Researcher: The target is ResA, a thiol-disulfide oxidoreductase from Kordia, and the binder is a 74-residue minibinder.
Target sequence: MRLKFITTLFFSLFILVGYSQDGDVAKKGQDVSDLVFTVENGKEIKLSDYKDKVVFINFFANWCGPCKLEMPYLEKHVWLKHKDNKNFAMFGFGRGDNLAKVRKFQKDFKATFPMHPDASKAIYNNFATKYIPRNYIIKNGKIVYASTGFSEEEFENMIELLDTLLKE
Starting binder sequence: MLIERILEYFKERIKDSKAYEEIEELFVEAYFGPGYEDEPTDDEAEYIYYLQDKFNKLLKKHGIDFKELLREKA

Predicted starting complex, target first:
Amino acid sequence: MRLKFITTLFFSLFILVGYSQDGDVAKKGQDVSDLVFTVENGKEIKLSDYKDKVVFINFFANWCGPCKLEMPYLEKHVWLKHKDNKNFAMFGFGRGDNLAKVRKFQKDFKATFPMHPDASKAIYNNFATKYIPRNYIIKNGKIVYASTGFSEEEFENMIELLDTLLKE
Amino acid sequence: MLIERILEYFKERIKDSKAYEEIEELFVEAYFGPGYEDEPTDDEAEYIYYLQDKFNKLLKKHGIDFKELLREKA
């Protein structure tokens, strides 16, 4: 009976820890300033150009239900709040989506932040191997926040951190 | 919770219990469906688009624009 309770406690703890680490490639604390993203028309986004900024990165896909639920929150509480702050930059990458799918998604949700295709998943694969949506906040070239999935509670924690980072 | 607020919104506006149950089931399947693999196959993605389109059209029949509802609740 007591051994069974101990096994149950360990099992519960492993389940909780496991959710936060599955599929991660880039982790909190990691320097990603050397990453270069190739987007539509061979355009490059170099994270080294944003070393003095707080950079927000969202990964989504056109089929992703939770990504669609999150999109109005990203527009209202992240982009529209901070878009005129010279120390802030934001990018959305459509994991596995071509440009046409990204533009349709952007139009459908009236999203006004920069969004780009990642049809090959080459951009996404620097950060993770599975699950969307994903959000990363990068300051001074280092990841200071990473999330998987969408919930209002975690989104509220994220925007509170973002606000703090931008008040420096 | 956003999901609870959305479902309450539907329940208030869709008084036919059969219609509400259909909408609730379709919402869950289209946006949170079981077997949401990390990446769907092409057939799975097409089915997801079909469910989401069916859901949005069904809501429009009840006077609800789902994307506008999401923006209002955000």
How does this design sit on the target?

Modeller: In the model, four binder helices and the loop after helix 2 share the work. From here on, "the target's" marks a ResA residue; the rest belong to the binder. On helix 1, L2 packs on the target's Y73 and E152, and R5 bonds to both. On helix 2, Y31 and F32 cover the target's L69. In the loop, D38 pairs with the target's R95 and E39 with its K121. On helix 3, I48 and Y49 pack on the target's W63, and on helix 4, K67 meets its D108 and F109. These structures are computed, and so is every effect on binding I report: each rests on a calculated interface score, not an experiment.

Researcher: Take Y31F/I48E first. How does that variant change binding to the target?

Modeller: It is predicted to erode binding severely, so the starting design stays the incumbent. Y31 lies on the target's G65, K68 and L69, while I48 packs on its W63. The variant gives no reliable pose, so its new contacts can't be read. A likely contributor is I48E, which puts a charge where a greasy side chain met an aromatic ring, but the two mutations aren't separated.

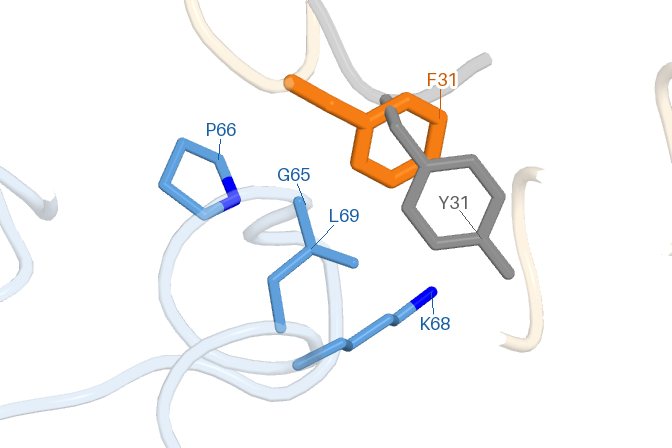
Y31F, with the old side chain in gray, the new one in orange and the target's G65, P66, K68 and L69 in blue. Dashes in these pictures mark polar contacts in a single prediction; a bond that most other predictions lack is treated as absent in the text.

Researcher: How does R5N/E37I stack up against the incumbent?

Modeller: Roughly level in predicted binding, so the incumbent stays. N5 loses the hydrogen bond to the target's Y73 and the salt bridge with its E152, and makes no lasting contact. In the loop, I37 only grazes the target's W63, where E37 touched nothing. Y36 gains a hydrogen bond to the backbone of the target's I132, which may help offset the loss at position 5.

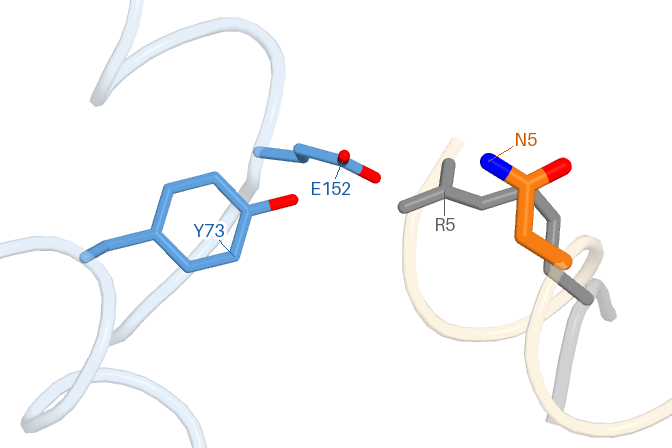
R5N on helix 1, beside the target's Y73 and E152.

Researcher: Does Y36T/D38V weaken the interaction between binder and target?

Modeller: Yes, the model expects it to weaken a great deal, and the incumbent holds. Y36 packs on the target's W63 and P66. D38 makes a salt bridge with the target's R95 and a hydrogen bond to the backbone of its Y131. The variant has no dependable pose, but V38 cannot form that salt bridge and T36 has no aromatic ring. Either loss, or both, could matter.

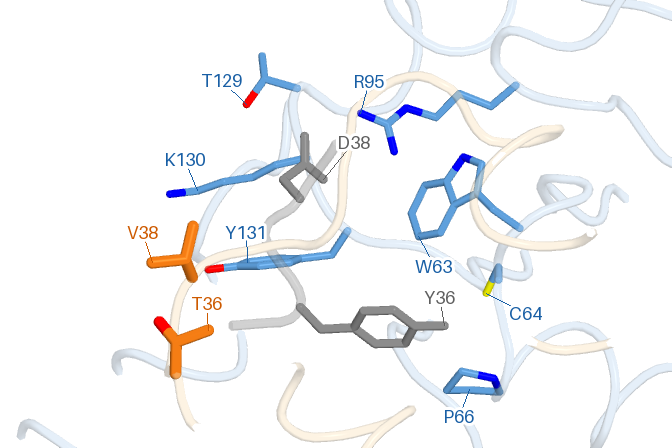
Y36T and D38V, laid onto the earlier design's pose, near the target's W63, C64, P66, R95, T129, K130 and Y131.

Researcher: If we introduce K67Y/A74I, should we expect the binder to improve?

Modeller: No, no meaningful change is predicted, and the incumbent stays. On helix 4, Y67 still packs on the target's D108 and F109 but gives up K67's salt bridge with D108. At the C-terminal end, I74 loses A74's packing on the target's P72 and its backbone hydrogen bond to K76. R71 gains a hydrogen bond to the backbone of the target's D108, a plausible partial compensation.

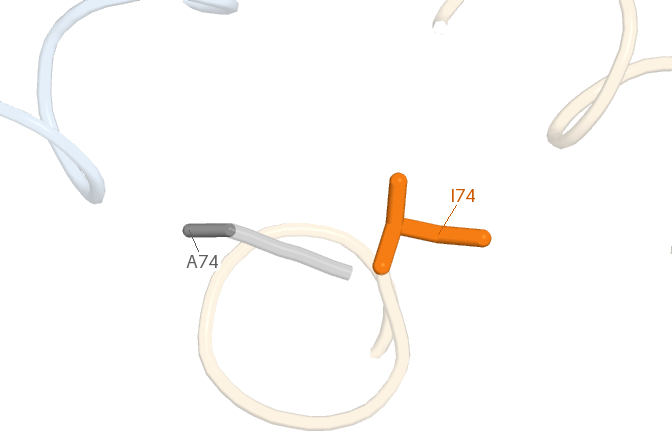
A74I, with the old binder laid onto the new pose; no target residue is close enough to be drawn.

Researcher: Which describes R5Y/K73Y better: a stronger binder than the incumbent, or a weaker one?

Modeller: Neither; predicted binding is equivalent, and the incumbent stays. Y5 loses R5's bonds to the target's Y73 and E152. From helix 4, the binder's new Y73 packs on those same two target residues and hydrogen-bonds to E152. That looks like one polar contact replacing another, though L2 also stops packing on the target's Y73.

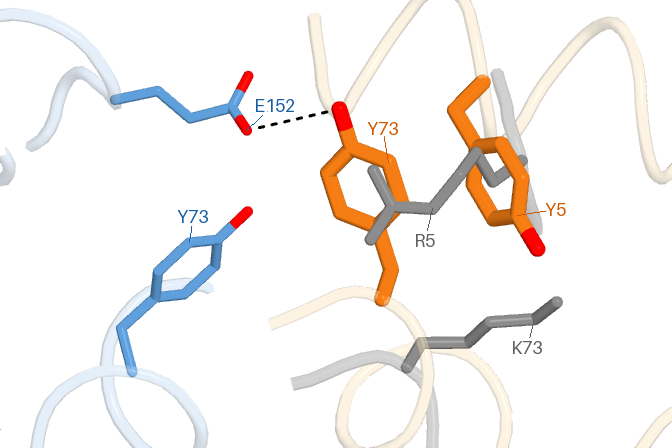
R5Y and K73Y, around the target's Y73 and E152.

Researcher: How does E37M/E39N change binding?

Modeller: It is predicted to boost binding, and this variant becomes the incumbent. Both positions are in the loop. M37 just grazes the target's W63, and N39 swaps E39's salt bridge with the target's K121 for a hydrogen bond. Those contacts don't clearly explain the gain, especially as I37 grazed W63 in an earlier variant without one.

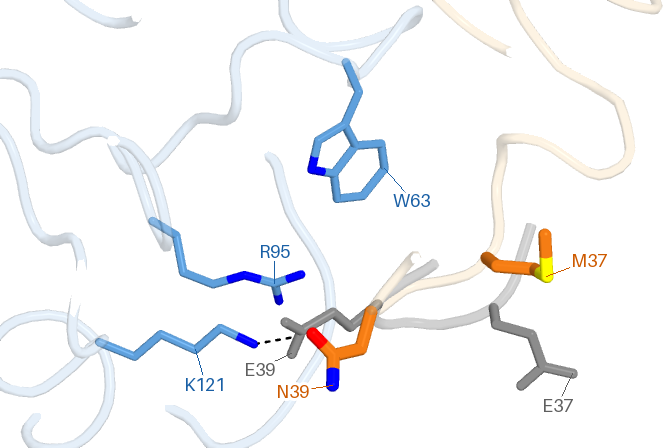
E37M and E39N, near the target's W63, R95 and K121.

Researcher: Against that new incumbent, how does D38G/Y49L stack up?

Modeller: Ahead of it in predicted binding, so it takes over as the incumbent. G38 gives up D38's salt bridge with the target's R95 and only skims the surface there. On helix 3, Y49 packs on the target's N62, while L49 packs on both N62 and W63. The pose also shifts: N39 now bonds to the target's R95 instead of K121, E24 packs on its L3, and F32 reaches its F14. Greasy contact with W63 may contribute, but the pair can't be split.

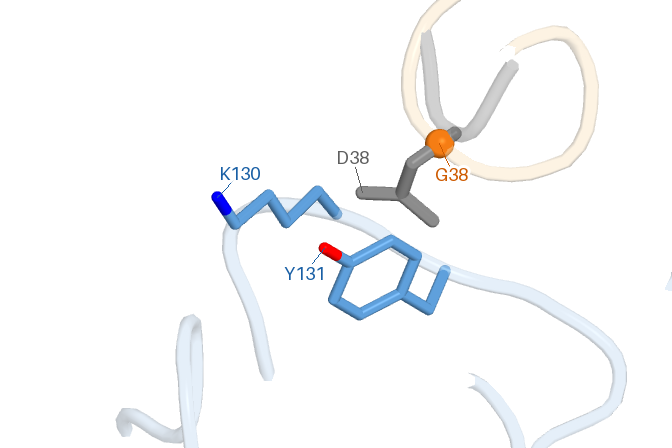
D38G, with the old binder laid onto the new pose, near the target's K130 and Y131.

Researcher: Does E24A/N39D weaken the interaction?

Modeller: No, the predicted interaction is essentially unaffected, and the incumbent stays. On helix 2, A24 loses E24's packing on the target's L3. In the loop, D39 forms a salt bridge with the target's R95 but loses N39's hydrogen bond to the backbone of T129 and its packing on K130. The added charge attraction may roughly pay for what is lost.

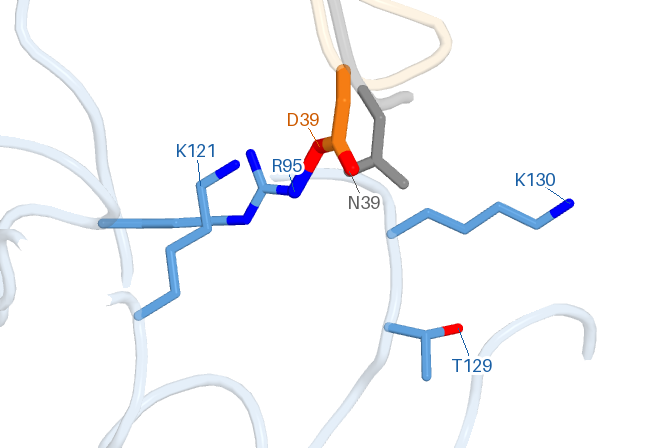
N39D, near the target's R95, K121, T129 and K130.

Researcher: If we introduce R5L/Y36F, should the binder improve?

Modeller: No, expect a steep decline in predicted binding; the incumbent stays. L5 trades R5's salt bridge with the target's E152 for packing on its I6. F36 loses Y36's slight touch on the target's W63. The pose shifts, and E24 and F32 let go of the target's L3 and F14. These contacts don't account for so large a drop. Losing R5 costs little in two earlier variants, so Y36F is a suspect, but not a proven one.

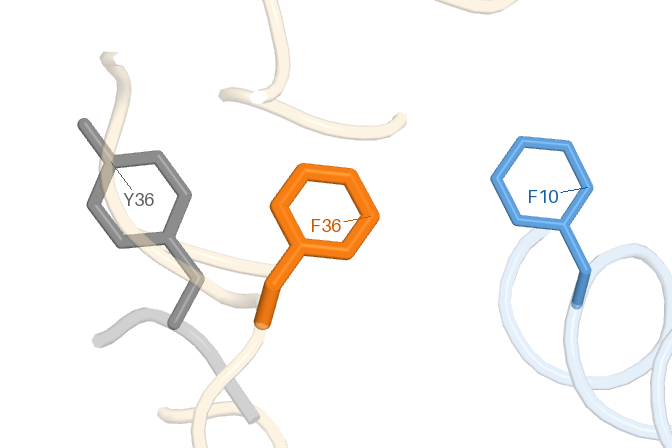
Y36F, with the old binder laid onto the new pose, near the target's F10.

Researcher: And E24M/G38M: stronger than the incumbent, or weaker?

Modeller: Neither; the two are predicted to bind equivalently, so the incumbent stays. M24 loses E24's packing on the target's L3, while M38 packs on its Y131. E68 gains a salt bridge with the target's K110, and F32 loses its contact with F14. The gains and losses plausibly cancel.

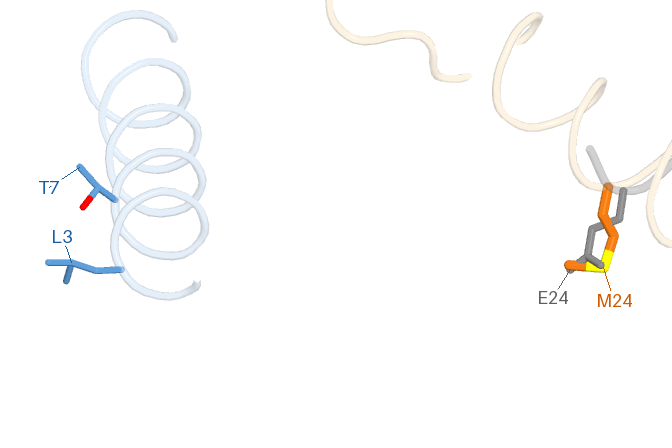
E24M on helix 2, near the target's L3 and T7.

Researcher: How does F32I/I48V change binding?

Modeller: It is predicted to erode binding badly, leaving the incumbent in place. F32 packs on the target's F10, F14 and L69, and I48 on its W63. The variant yields no trustworthy pose. Both replacements are smaller, and I32 also lacks an aromatic ring, so poorer filling of these greasy sites is a reasonable inference for the pair.

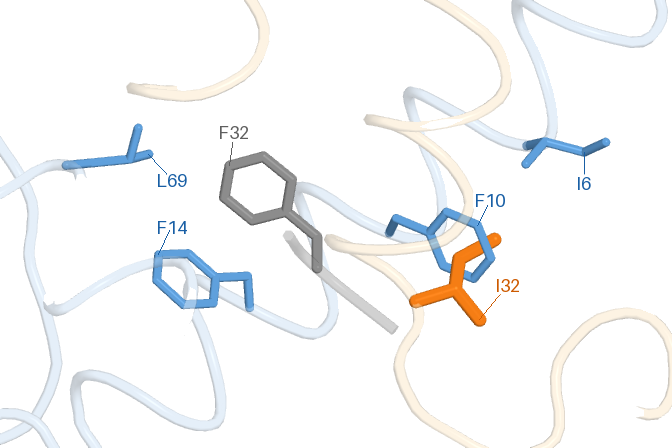
F32I, laid onto the earlier design's pose, near the target's I6, F10, F14 and L69.

Researcher: How does L7F/A74L compare with the incumbent?

Modeller: Behind it in predicted binding, so the incumbent stays. On helix 1, F7 loses a faint touch on the target's T7. L74 loses A74's packing on the target's P72 and Y73, along with its backbone hydrogen bond to H77. E24, F32 and K67 also lose packing. The bulkier L74 may not fit the close approach that alanine allows, though L7F could share the blame.

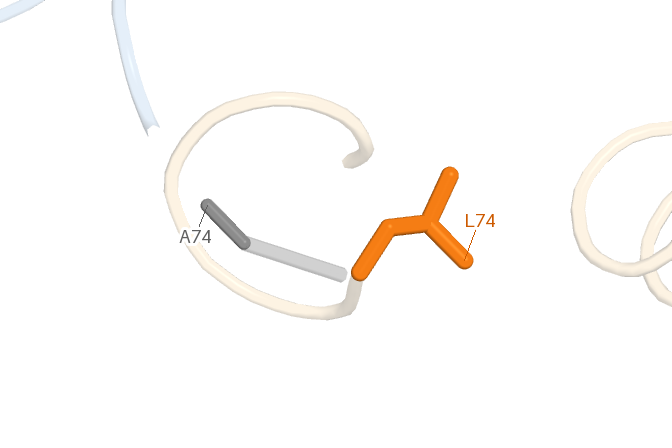
A74L, with the old binder laid onto the new pose; no target residue is close enough to be drawn.

Researcher: Does L2N/A74L weaken the interaction?

Modeller: Yes, it is predicted to weaken, and the incumbent stays. N2 keeps the backbone hydrogen bond to the target's E152 but loses L2's packing on Y73 and E152. L74 still packs on the target's Y73, but loses P72 and the backbone hydrogen bond to H77. Polar asparagine is a poor stand-in for leucine's greasy contact, which may be part of the cost.

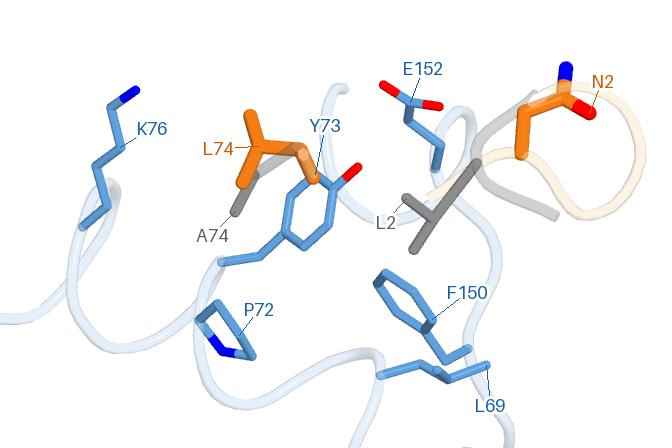
L2N and A74L, near the target's L69, P72, Y73, K76, F150 and E152.

Researcher: If we introduce M1Q/R71V, should we expect improvement?

Modeller: No, no meaningful change is predicted, and the incumbent stays. Q1 grazes the target's E152 just as M1 does. On helix 4, V71 keeps the packing on the target's P72 but loses R71's hydrogen bond to the backbone of D108. It also removes a positive charge sitting close to the target's K110, and that relief may offset the lost bond.

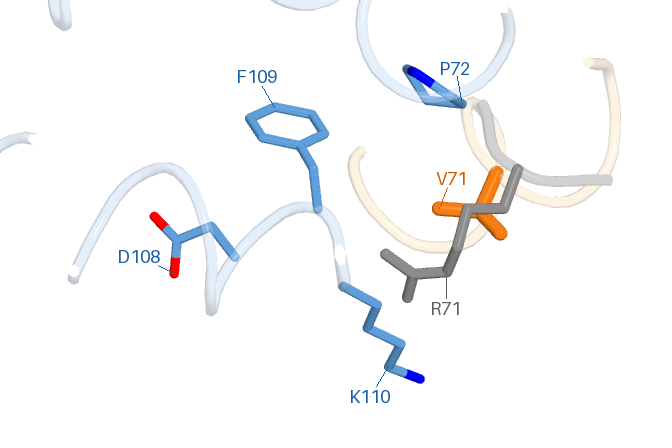
R71V on helix 4, near the target's P72, D108, F109 and K110.

Researcher: Is K67Y/K73L a stronger binder than the incumbent, or a weaker one?

Modeller: A stronger one, by prediction, and it becomes the incumbent. Y67 packs on the target's D108 and F109, as K67 does, and L73 grazes its Y73, as K73 does. G38 gains a backbone hydrogen bond to the target's R95, while F32 loses F14. An aromatic side chain suits F109, but K67Y brought no gain alongside A74I, so the credit stays shared.

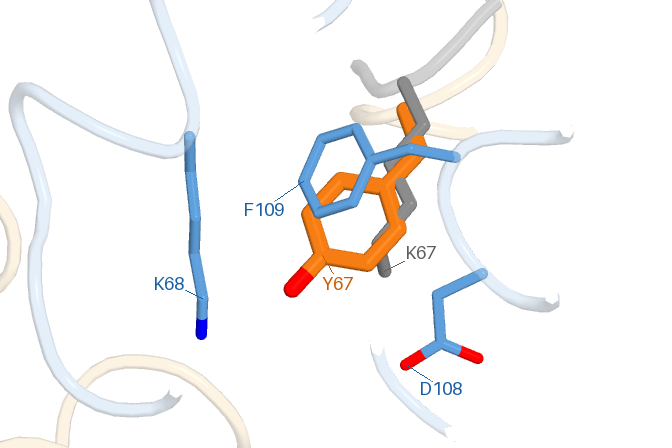
K67Y on helix 4, near the target's K68, D108 and F109.

Researcher: How does A45I/H62N change binding?

Modeller: It is predicted to leave binding as is, so the incumbent stays. Both positions are on helix 3. I45 packs on the target's W63, just as A45 does, and position 62 of the binder touches nothing before or after. L2 gains packing on the target's F150, but G38 loses its backbone hydrogen bond to R95. The extra bulk at 45 seems to add little.

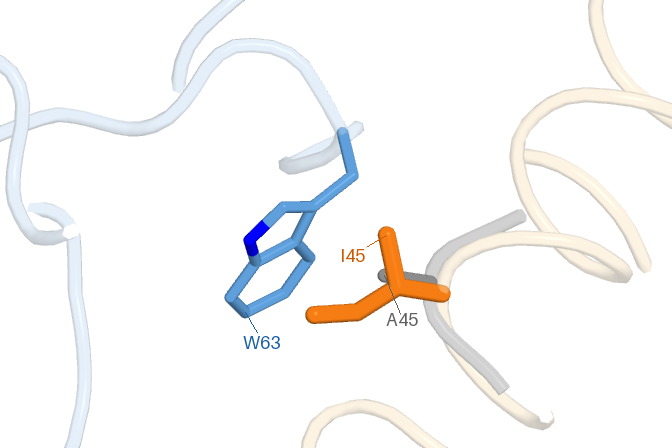
A45I on helix 3, near the target's W63.

Researcher: Which design finishes as the overall best, and what does it carry?

Modeller: The K67Y/K73L variant, which also carries E37M/E39N and D38G/Y49L. It is predicted to bind far better than the starting design.
Final binder sequence: MLIERILEYFKERIKDSKAYEEIEELFVEAYFGPGYMGNPTDDEAEYILYLQDKFNKLLKKHGIDFYELLRELA

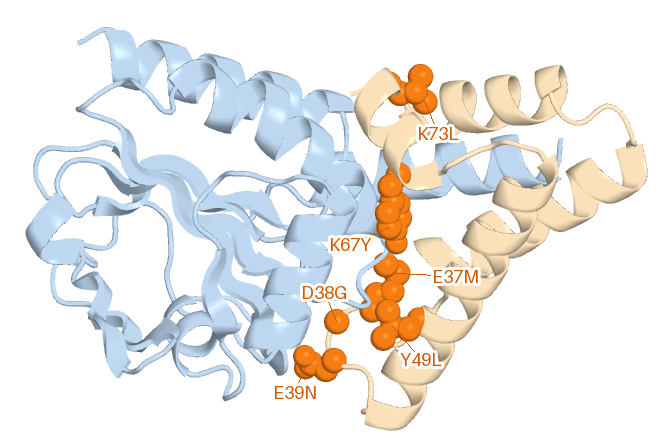
The whole final complex, with the target in pale blue, the binder in pale orange and the side chains that differ from the start as orange spheres.

Researcher: So what does this target want from a binder?

Modeller: The predictions favor greasy side chains over the target's exposed aromatic and aliphatic patches. Keep isoleucine at 48 against W63 and phenylalanine at 32 against F10, F11 and L69; both variants that change I48 are predicted to fall sharply, though each carries a second mutation. Leucine suits 49, beside N62 and W63, and 2, against Y73. Tyrosine is well placed at 67, over D108 and F109.

In the loop, asparagine at 39 can bond to the target's R95 and the backbone of T129, and aspartate there is predicted to do about as well. Glycine works at 38 in the best design and methionine looks level, but valine appears in a variant that fails badly. Keep tyrosine at 36, since both variants that replace it are predicted to lose heavily, even if the cause isn't isolated.

Small alanine at 74 is the safer choice: leucine appears in two weaker variants, though isoleucine is level in another. Position 5 looks tolerant of asparagine or tyrosine, so its salt bridge with E152 seems helpful at most. Above all, avoid putting a charge against W63 or trimming the side chains that fill the greasy sites.